# Nanobody edits at the surface of a bacterial S4 domain protein

A lysine on the long N-terminal loop of the target, a bacterial RNA-binding S4 domain-containing protein, meets three parts of the starting nanobody at once: a framework tryptophan, a CDR2 tyrosine and a CDR3 glutamate. All structures and binding changes described here are computed predictions rather than experimental observations.

Target sequence: MPESGKSFNFEKTVPMRTFTLSGYPYIQLNQLMKLLGLAETGGEANLEITSGHVKVNGQVELQKRKKLFPGDRVDFNSETIIIAGE

Starting nanobody: QVQLVETGGGLVQPGGSLRLSCTASGFSVRRYAMNWVRQAPGKGLEWLSGITGYTGSTYYADSVKGRFTISRDNAKNTLYLQMNSLQPDDTAVYFCAREPRGSSSQEFDYWGQGTQVTVSS

A model of the two together, with the target as the first chain:
Amino acid sequence: MPESGKSFNFEKTVPMRTFTLSGYPYIQLNQLMKLLGLAETGGEANLEITSGHVKVNGQVELQKRKKLFPGDRVDFNSETIIIAGE
Amino acid sequence: QVQLVETGGGLVQPGGSLRLSCTASGFSVRRYAMNWVRQAPGKGLEWLSGITGYTGSTYYADSVKGRFTISRDNAKNTLYLQMNSLQPDDTAVYFCAREPRGSSSQEFDYWGQGTQVTVSS
């Protein structure tokens, strides 16, 4: 039985997606999560953020309305989202 | 109490198919990234496939891509692995495993006890 809670050196590639702002200067983190289906509701997105389960640019982000600009990276639930400009 | 239970293993002839199930309790599979991992006799662990939480995006190791399909049924709280075109070197114990939320490492916090798959003529 494998040991729980341990990191393993697997070759594992997680999905990466790009979100294009399409003329808007930014998107809020909770809006991004709802729009992309990373949470089913705005309330779930807010809870996941305030619970410390979402990282922006490698750091845990607790602000549910954090503005995301081109070049920002969001990591959540084995997905990576890269924010891109127009 | 988090628990994962694999079923569906068994003996199958080369070229055959099996579907493994992993029934979860103590958490909702829809919210967590879930994975299948196997261990062949005398070998280390090999990651096979994963499915992301909520979105349900699937991804695969090159060694099984095109032959194995991961899926889940959120209403039954169950993860599946459909295995086709099985060959003797697919013989292994197969585990389902849960990723902790917020983890960026290849880290699993709960494992099932595994189910044996044996591919032999």
């Amino acid at each position: 039985m494998p040991e729980s809670g341990k990191s393993f050196n697997f070759e594992k590639t997680v999905p990466m997606r790009t979100f294009t702002l399409s003329g808007y200067p930014y998107i809020q983190l909770n809006q991004l999560m709802k729009l992309l289906g990373l949470a089913e509701t705005g309330g779930e997105a807010n809870l996941e953020i305030t619970s410390g389960h979402v990282k922006v640019n490698g750091q845990v982000e607790l602000q549910k309305r954090k503005k995301l600009f081109p070049g920002d990276r969001v990591d959540f639930n084995s997905e990576t989202i890269i924010i891109a400009g127009e | 109490q988090v628990q994962l239970v694999e079923t569906g293993g068994g003996l199958v002839q080369p070229g055959g198919s099996l579907r493994l199930s992993c029934t979860a309790s103590g958490f909702s599979v829809r919210r967590y990234a879930m994975n299948w991992v196997r261990q062949a006799p005398g070998k280390g662990l090999e990651w096979l496939s994963g499915i992301t939480g909520y979105t349900g995006s699937t991804y695969y190791a090159d060694s099984v891509k095109g032959r194995f399909t991961i899926s889940r049924d959120n209403a039954k709280n169950t993860l599946y692995l459909q295995m086709n075109s099985l060959q003797p070197d697919d013989t292994a114990v197969y585990f389902c495993a849960r990723e902790p939320r917020g983890s960026s490492s290849q880290e699993f916090d709960y494992w099932g006890q595994g189910t044996q798959v044996t591919v032999s003529s």

Numbering is sequential along each chain and follows no antibody scheme. Each mutant is made from, and compared with, the incumbent, the best design so far. Edited residues always belong to the binder.

## G53->N and R101->Q

G53 in CDR2 grazes target N77, while R101 in CDR3 forms a salt bridge with target E48 and rests against H53. The mutant is far less likely to bind, by the model, and has no reliable pose. Losing the charge pair is a plausible cause, although asparagine may also crowd the space at position 53.

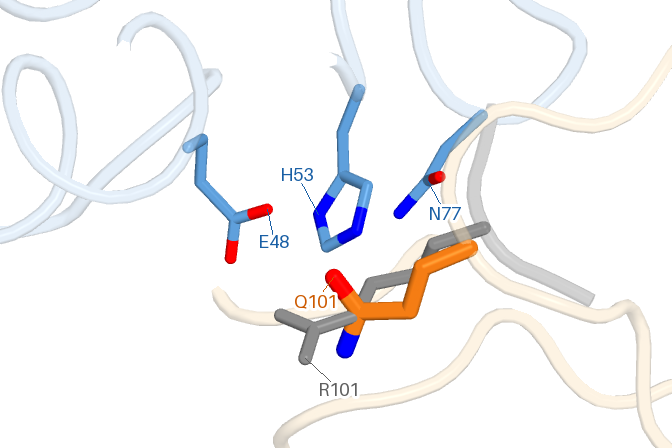
R101->Q, with the old side chain gray, the new one orange and target E48, H53 and N77 blue. Throughout, dashed lines are the polar contacts of just the one model drawn; only those that persist from model to model count as bonds in the text.

## Y54->D and Y59->F

Both tyrosines lie in CDR2. Y54 contacts target L38, A39, E44 and F76 and hydrogen-bonds to E48, while Y59 lies along target K12 to P15. The predicted effect is negative. The complex cannot be placed with confidence, but aspartate would remove aromatic packing and put negative charge near target glutamates. The missing hydroxyl at 59 may also matter.

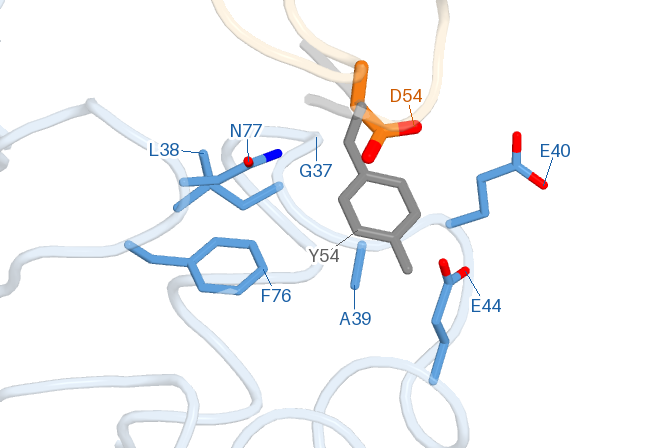
Y54->D beside target L38, A39, E40, E44 and F76.

## R30->Y and R101->S

R30 in CDR1 forms salt bridges with target E40 and E44, as R101 does with target E48. These edits are predicted to diminish binding greatly. No dependable pose emerges, possibly because two positive charges facing an acidic surface disappear together.

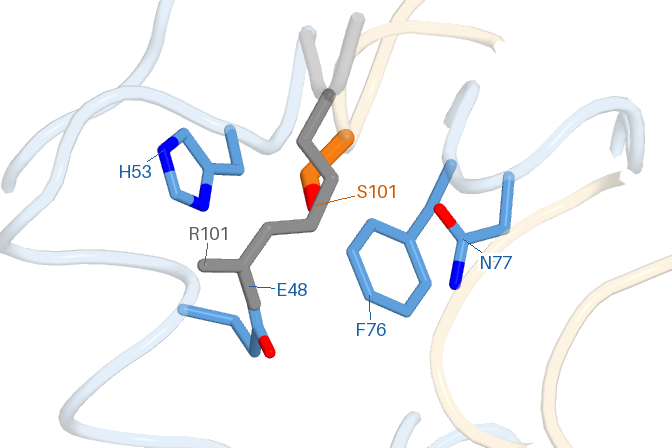
R101->S near target E48, H53, F76 and N77.

## Q106->G

Q106 in CDR3 pairs its backbone with that of target F8 and hydrogen-bonds to the backbone of target F10. By the score, the mutant is about level with the incumbent, which stays. Glycine only brushes target F8, F10 and K12, but a new hydrogen bond from binder N35 to target K12 may compensate.

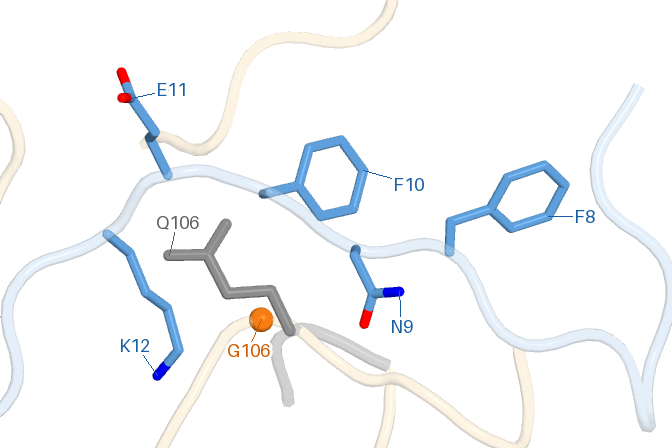
Q106->G alongside target F8 to K12.

## Y59->K and S104->G

Y59 covers target K12, T13, V14 and P15, whereas S104 in CDR3 has no lasting contact. The mutant is far inferior by the score, and its pose is uncertain. Lysine probably suits this spot poorly, replacing a broad ring with a positive charge near target K12, though glycine could also loosen CDR3.

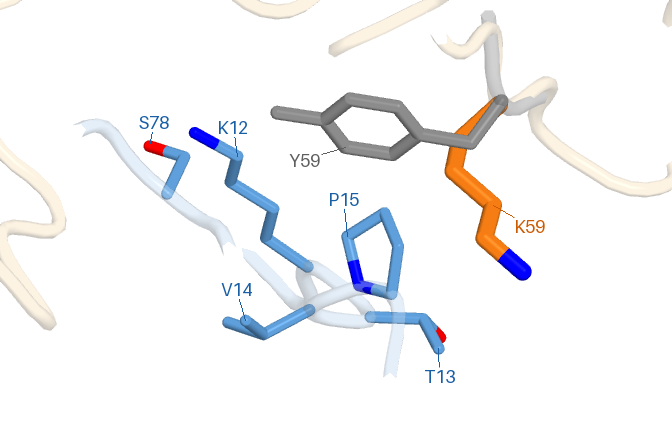
Y59->K with target K12 to P15 and S78.

## A33->S and S105->G

A33 in CDR1 lightly touches target N77 and S78, and S105 in CDR3 has no steady partner. The predicted effect is positive, and both edits enter the incumbent. S33 hydrogen-bonds to the backbone of target N77, and the G105 backbone bonds to target K12, while binder Q106 loses its bond to target F10. A small hydroxyl seems to suit the polar site, and glycine may let the loop turn toward the lysine, but their contributions cannot be separated.

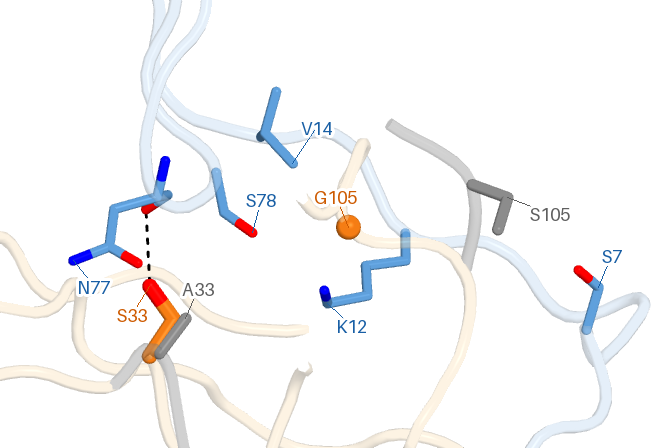
A33->S and S105->G with target K12, N77 and S78.

## Q106->G alongside S33 and G105

Q106 now hydrogen-bonds to the backbones of target F8 and K12. The model makes this mutant less likely to bind. G106 merely skims target K6, S7, F8 and K12, and binder G105 loses its bond to K12. Two consecutive glycines may leave the loop too mobile, which would explain why the same edit is neutral next to serine.

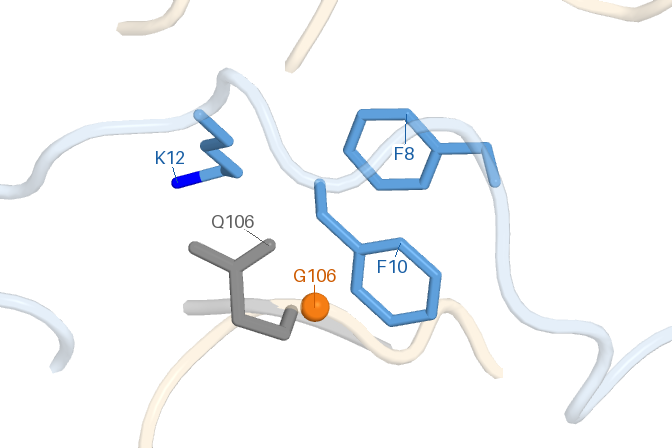
Q106->G near target F8, F10 and K12.

## G102->T and D109->N

In CDR3, G102 just reaches target H53, and D109 bonds through its backbone to target S4. The pair is predicted to diminish binding. T102 makes only faint contact with target G52 and H53, and N109 keeps the backbone bond. Binder Q106 loses its pairing with target F8, suggesting that one or both edits shift the loop.

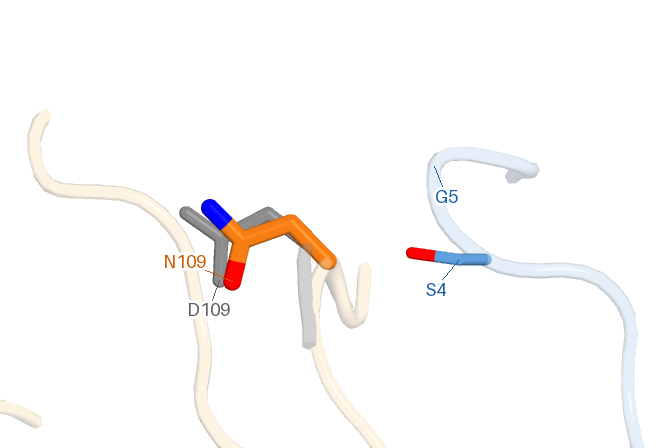
D109->N beside target S4 and G5.

## S57->T

S57 in CDR2 hydrogen-bonds to target E79. The mutant is superior by the score and becomes the incumbent. Threonine preserves that bond and adds packing against target P15. The gain probably comes from its extra methyl group, which can meet the proline ring while the hydroxyl stays engaged.

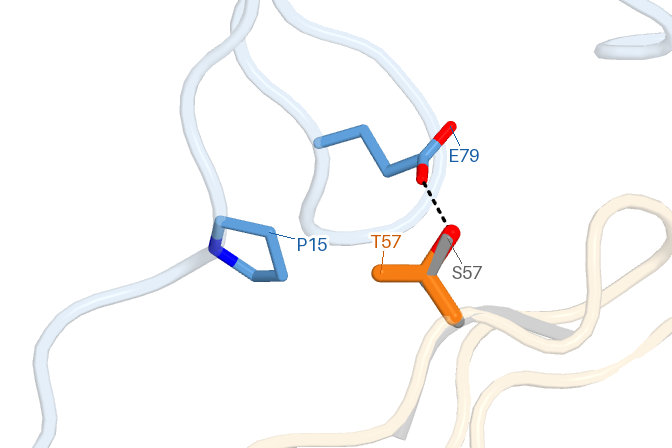
S57->T with target P15 and E79.

## G102->L and Y110->N

These CDR3 residues make only glancing contacts, G102 with target H53 and Y110 with target S4. Together the edits are predicted to boost binding, and both are carried forward.

L102 settles against target H53, K55 and V60, while N110 remains marginal. Binder R101 gains a hydrogen bond to target N77, and Q106 packs against target F8 and N9 but gives up its bond to K12. Binder Y54 loses its packing with target E44. Leucine's added nonpolar contact is the likeliest explanation, although neither edit is tested alone.

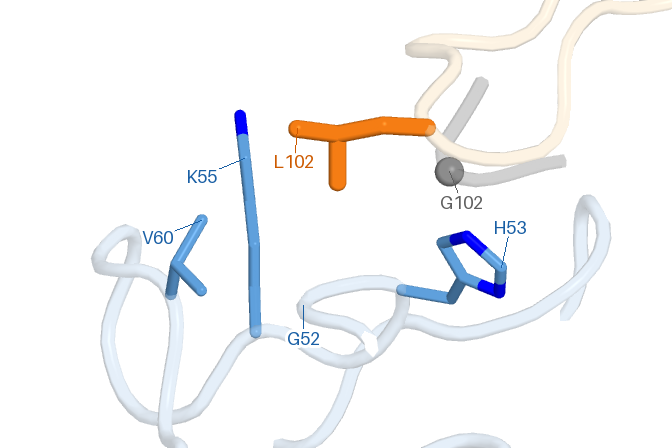
G102->L facing target G52, H53, K55 and V60.

## Y54->N and L102->Y

Y54 sits against target L38, A39, E48 and F76 and hydrogen-bonds to E48, while L102 covers target H53, K55 and V60. The predicted effect is strongly negative. N54 still touches target L38 and bonds to its backbone and to E44, but loses the other contacts. Y102 scarcely meets target G52 and H53. The new polar bonds apparently cannot repay the packing lost at two sites.

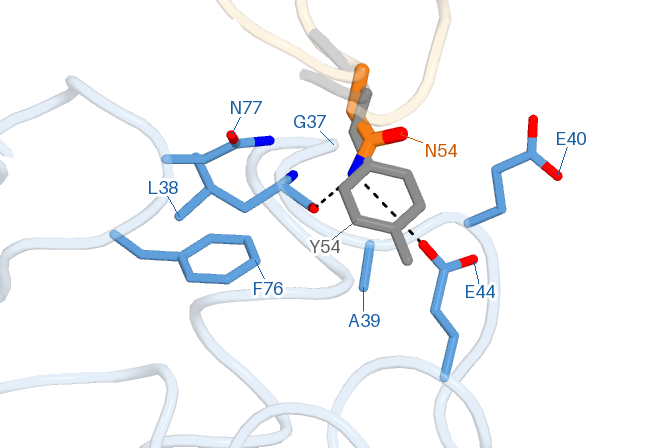
Y54->N among target L38, A39, E44 and F76.

## Q106->G alongside T57, L102 and N110

Q106 now lies against target F8, N9 and F10 and bonds to the backbones of F8 and F10. By the model, this mutant is much less likely to bind. Glycine retains only slight contact, and binder G105, F108 and D109 lose their backbone bonds to the target, despite new hydrogen bonds elsewhere. Glutamine appears to matter more as CDR3 fits the target more closely.

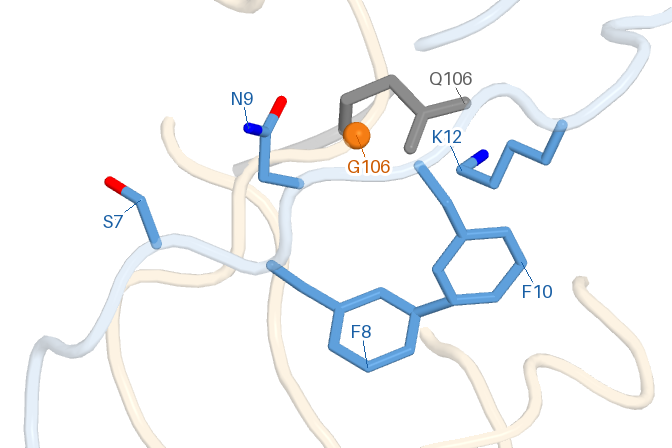
Q106->G with target S7 to F10 and K12.

## S33->T and E107->K

S33 hydrogen-bonds to the backbone and side chain of target N77, and E107 in CDR3 leans on target S7. The score places the mutant far below the incumbent. T33 keeps only the backbone bond and touches target S78, while K107 contacts target G5 and S7. Binder T52 and Y59 lose contact with target P15 and V14, respectively. Crowding at 33 or charge reversal at 107 could contribute, but the contacts do not clearly explain so large a drop.

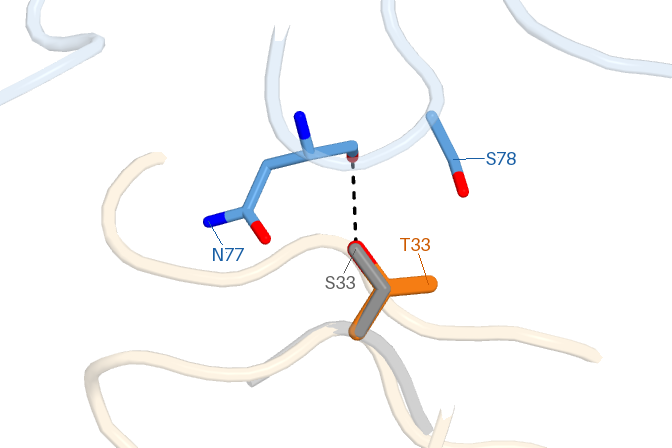
S33->T beside target N77 and S78.

## G105->S and N110->Y

Both edits restore starting residues. G105 bonds through its backbone to target K12, and N110 grazes target S4. Binding is predicted to diminish sharply. Neither restored residue holds a steady contact, and binder Q106 loses its backbone pairing with target F8 and its packing against F8 and N9. This suggests that glycine permits a favorable loop shape, although position 110 may share responsibility.

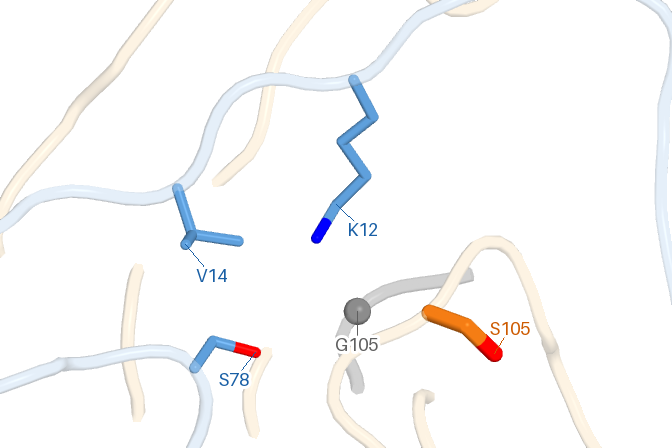
G105->S near target K12, V14 and S78.

## S33->L and Q106->M

S33 bonds to target N77, and Q106 engages target F8 to F10. The predicted effect is large and negative, leaving no trustworthy pose. Leucine lacks the hydroxyl and may be too bulky at 33, while methionine lacks glutamine's hydrogen-bonding amide.

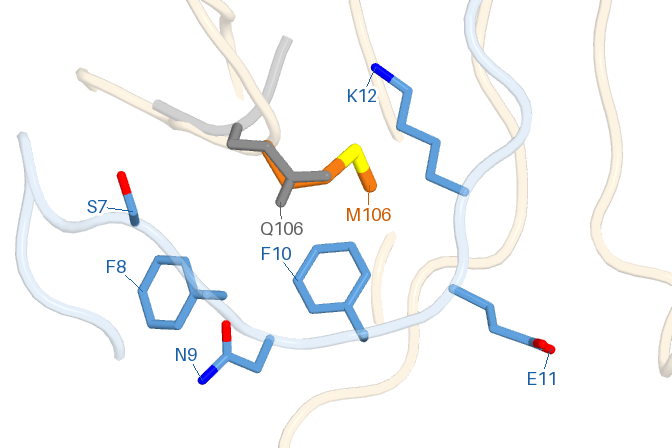
Q106->M alongside target S7 to K12.

## Q106->L and F108->M

Q106 contacts target F8 to F10. F108, also in CDR3, packs against target F8 and F10 and pairs its backbone with target G5. The mutant is inferior by the score. Both backbone pairings survive, but L106 shifts its packing to target K12, and M108 loses the aromatic contacts. Binder L45 also parts from target F10. Hydrophobicity alone seems insufficient where an amide and a ring previously fit.

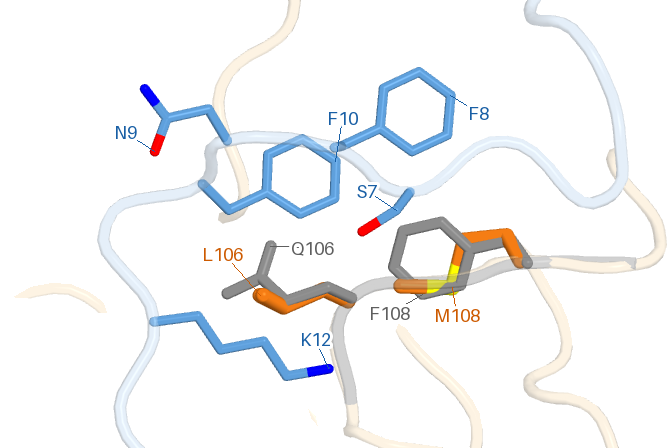
Q106->L and F108->M with target F8, N9, F10 and K12.

## A33->S, S57->T, G102->L, S105->G and Y110->N together

The overall best design carries these five edits. By the model, it is far more likely to bind than the starting nanobody, and its interface is predicted with confidence.

Final nanobody: QVQLVETGGGLVQPGGSLRLSCTASGFSVRRYSMNWVRQAPGKGLEWLSGITGYTGTTYYADSVKGRFTISRDNAKNTLYLQMNSLQPDDTAVYFCAREPRLSSGQEFDNWGQGTQVTVSS

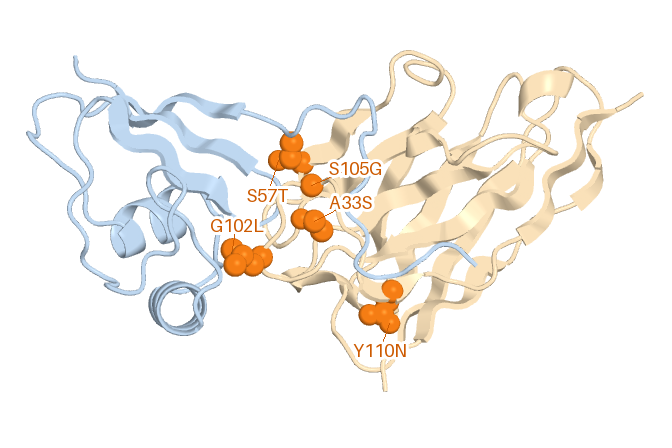
The final complex, with the target pale blue, the binder pale orange and the side chains that differ from the start as orange spheres.

## What the predictions favor

The predictions favor a binder that holds the target's N-terminal loop through both packing and backbone bonds. Binder L45, W47, F108 and W111 supply large nonpolar side chains around target F8 and F10, while binder E99 pairs with target K12. Glycine at 105 followed by glutamine at 106 is the preferred CDR3 combination along this loop.

On the folded domain, the favored binder keeps arginines at 30 and 101 opposite the target's acidic helix and neighboring E40. It also keeps tyrosines at 54 and 59 for broad packing. Smaller gains in contact come from serine at 33 beside target N77, threonine at 57 between target P15 and E79, and leucine at 102 over target H53, K55 and V60.

The predictions disfavor neutralizing those arginines, replacing those tyrosines with small polar or charged residues, enlarging position 33, removing the ring at 108 and placing glycines at both 105 and 106. Apart from the last, these cautions rest on paired edits, so the cost at each position remains an inference.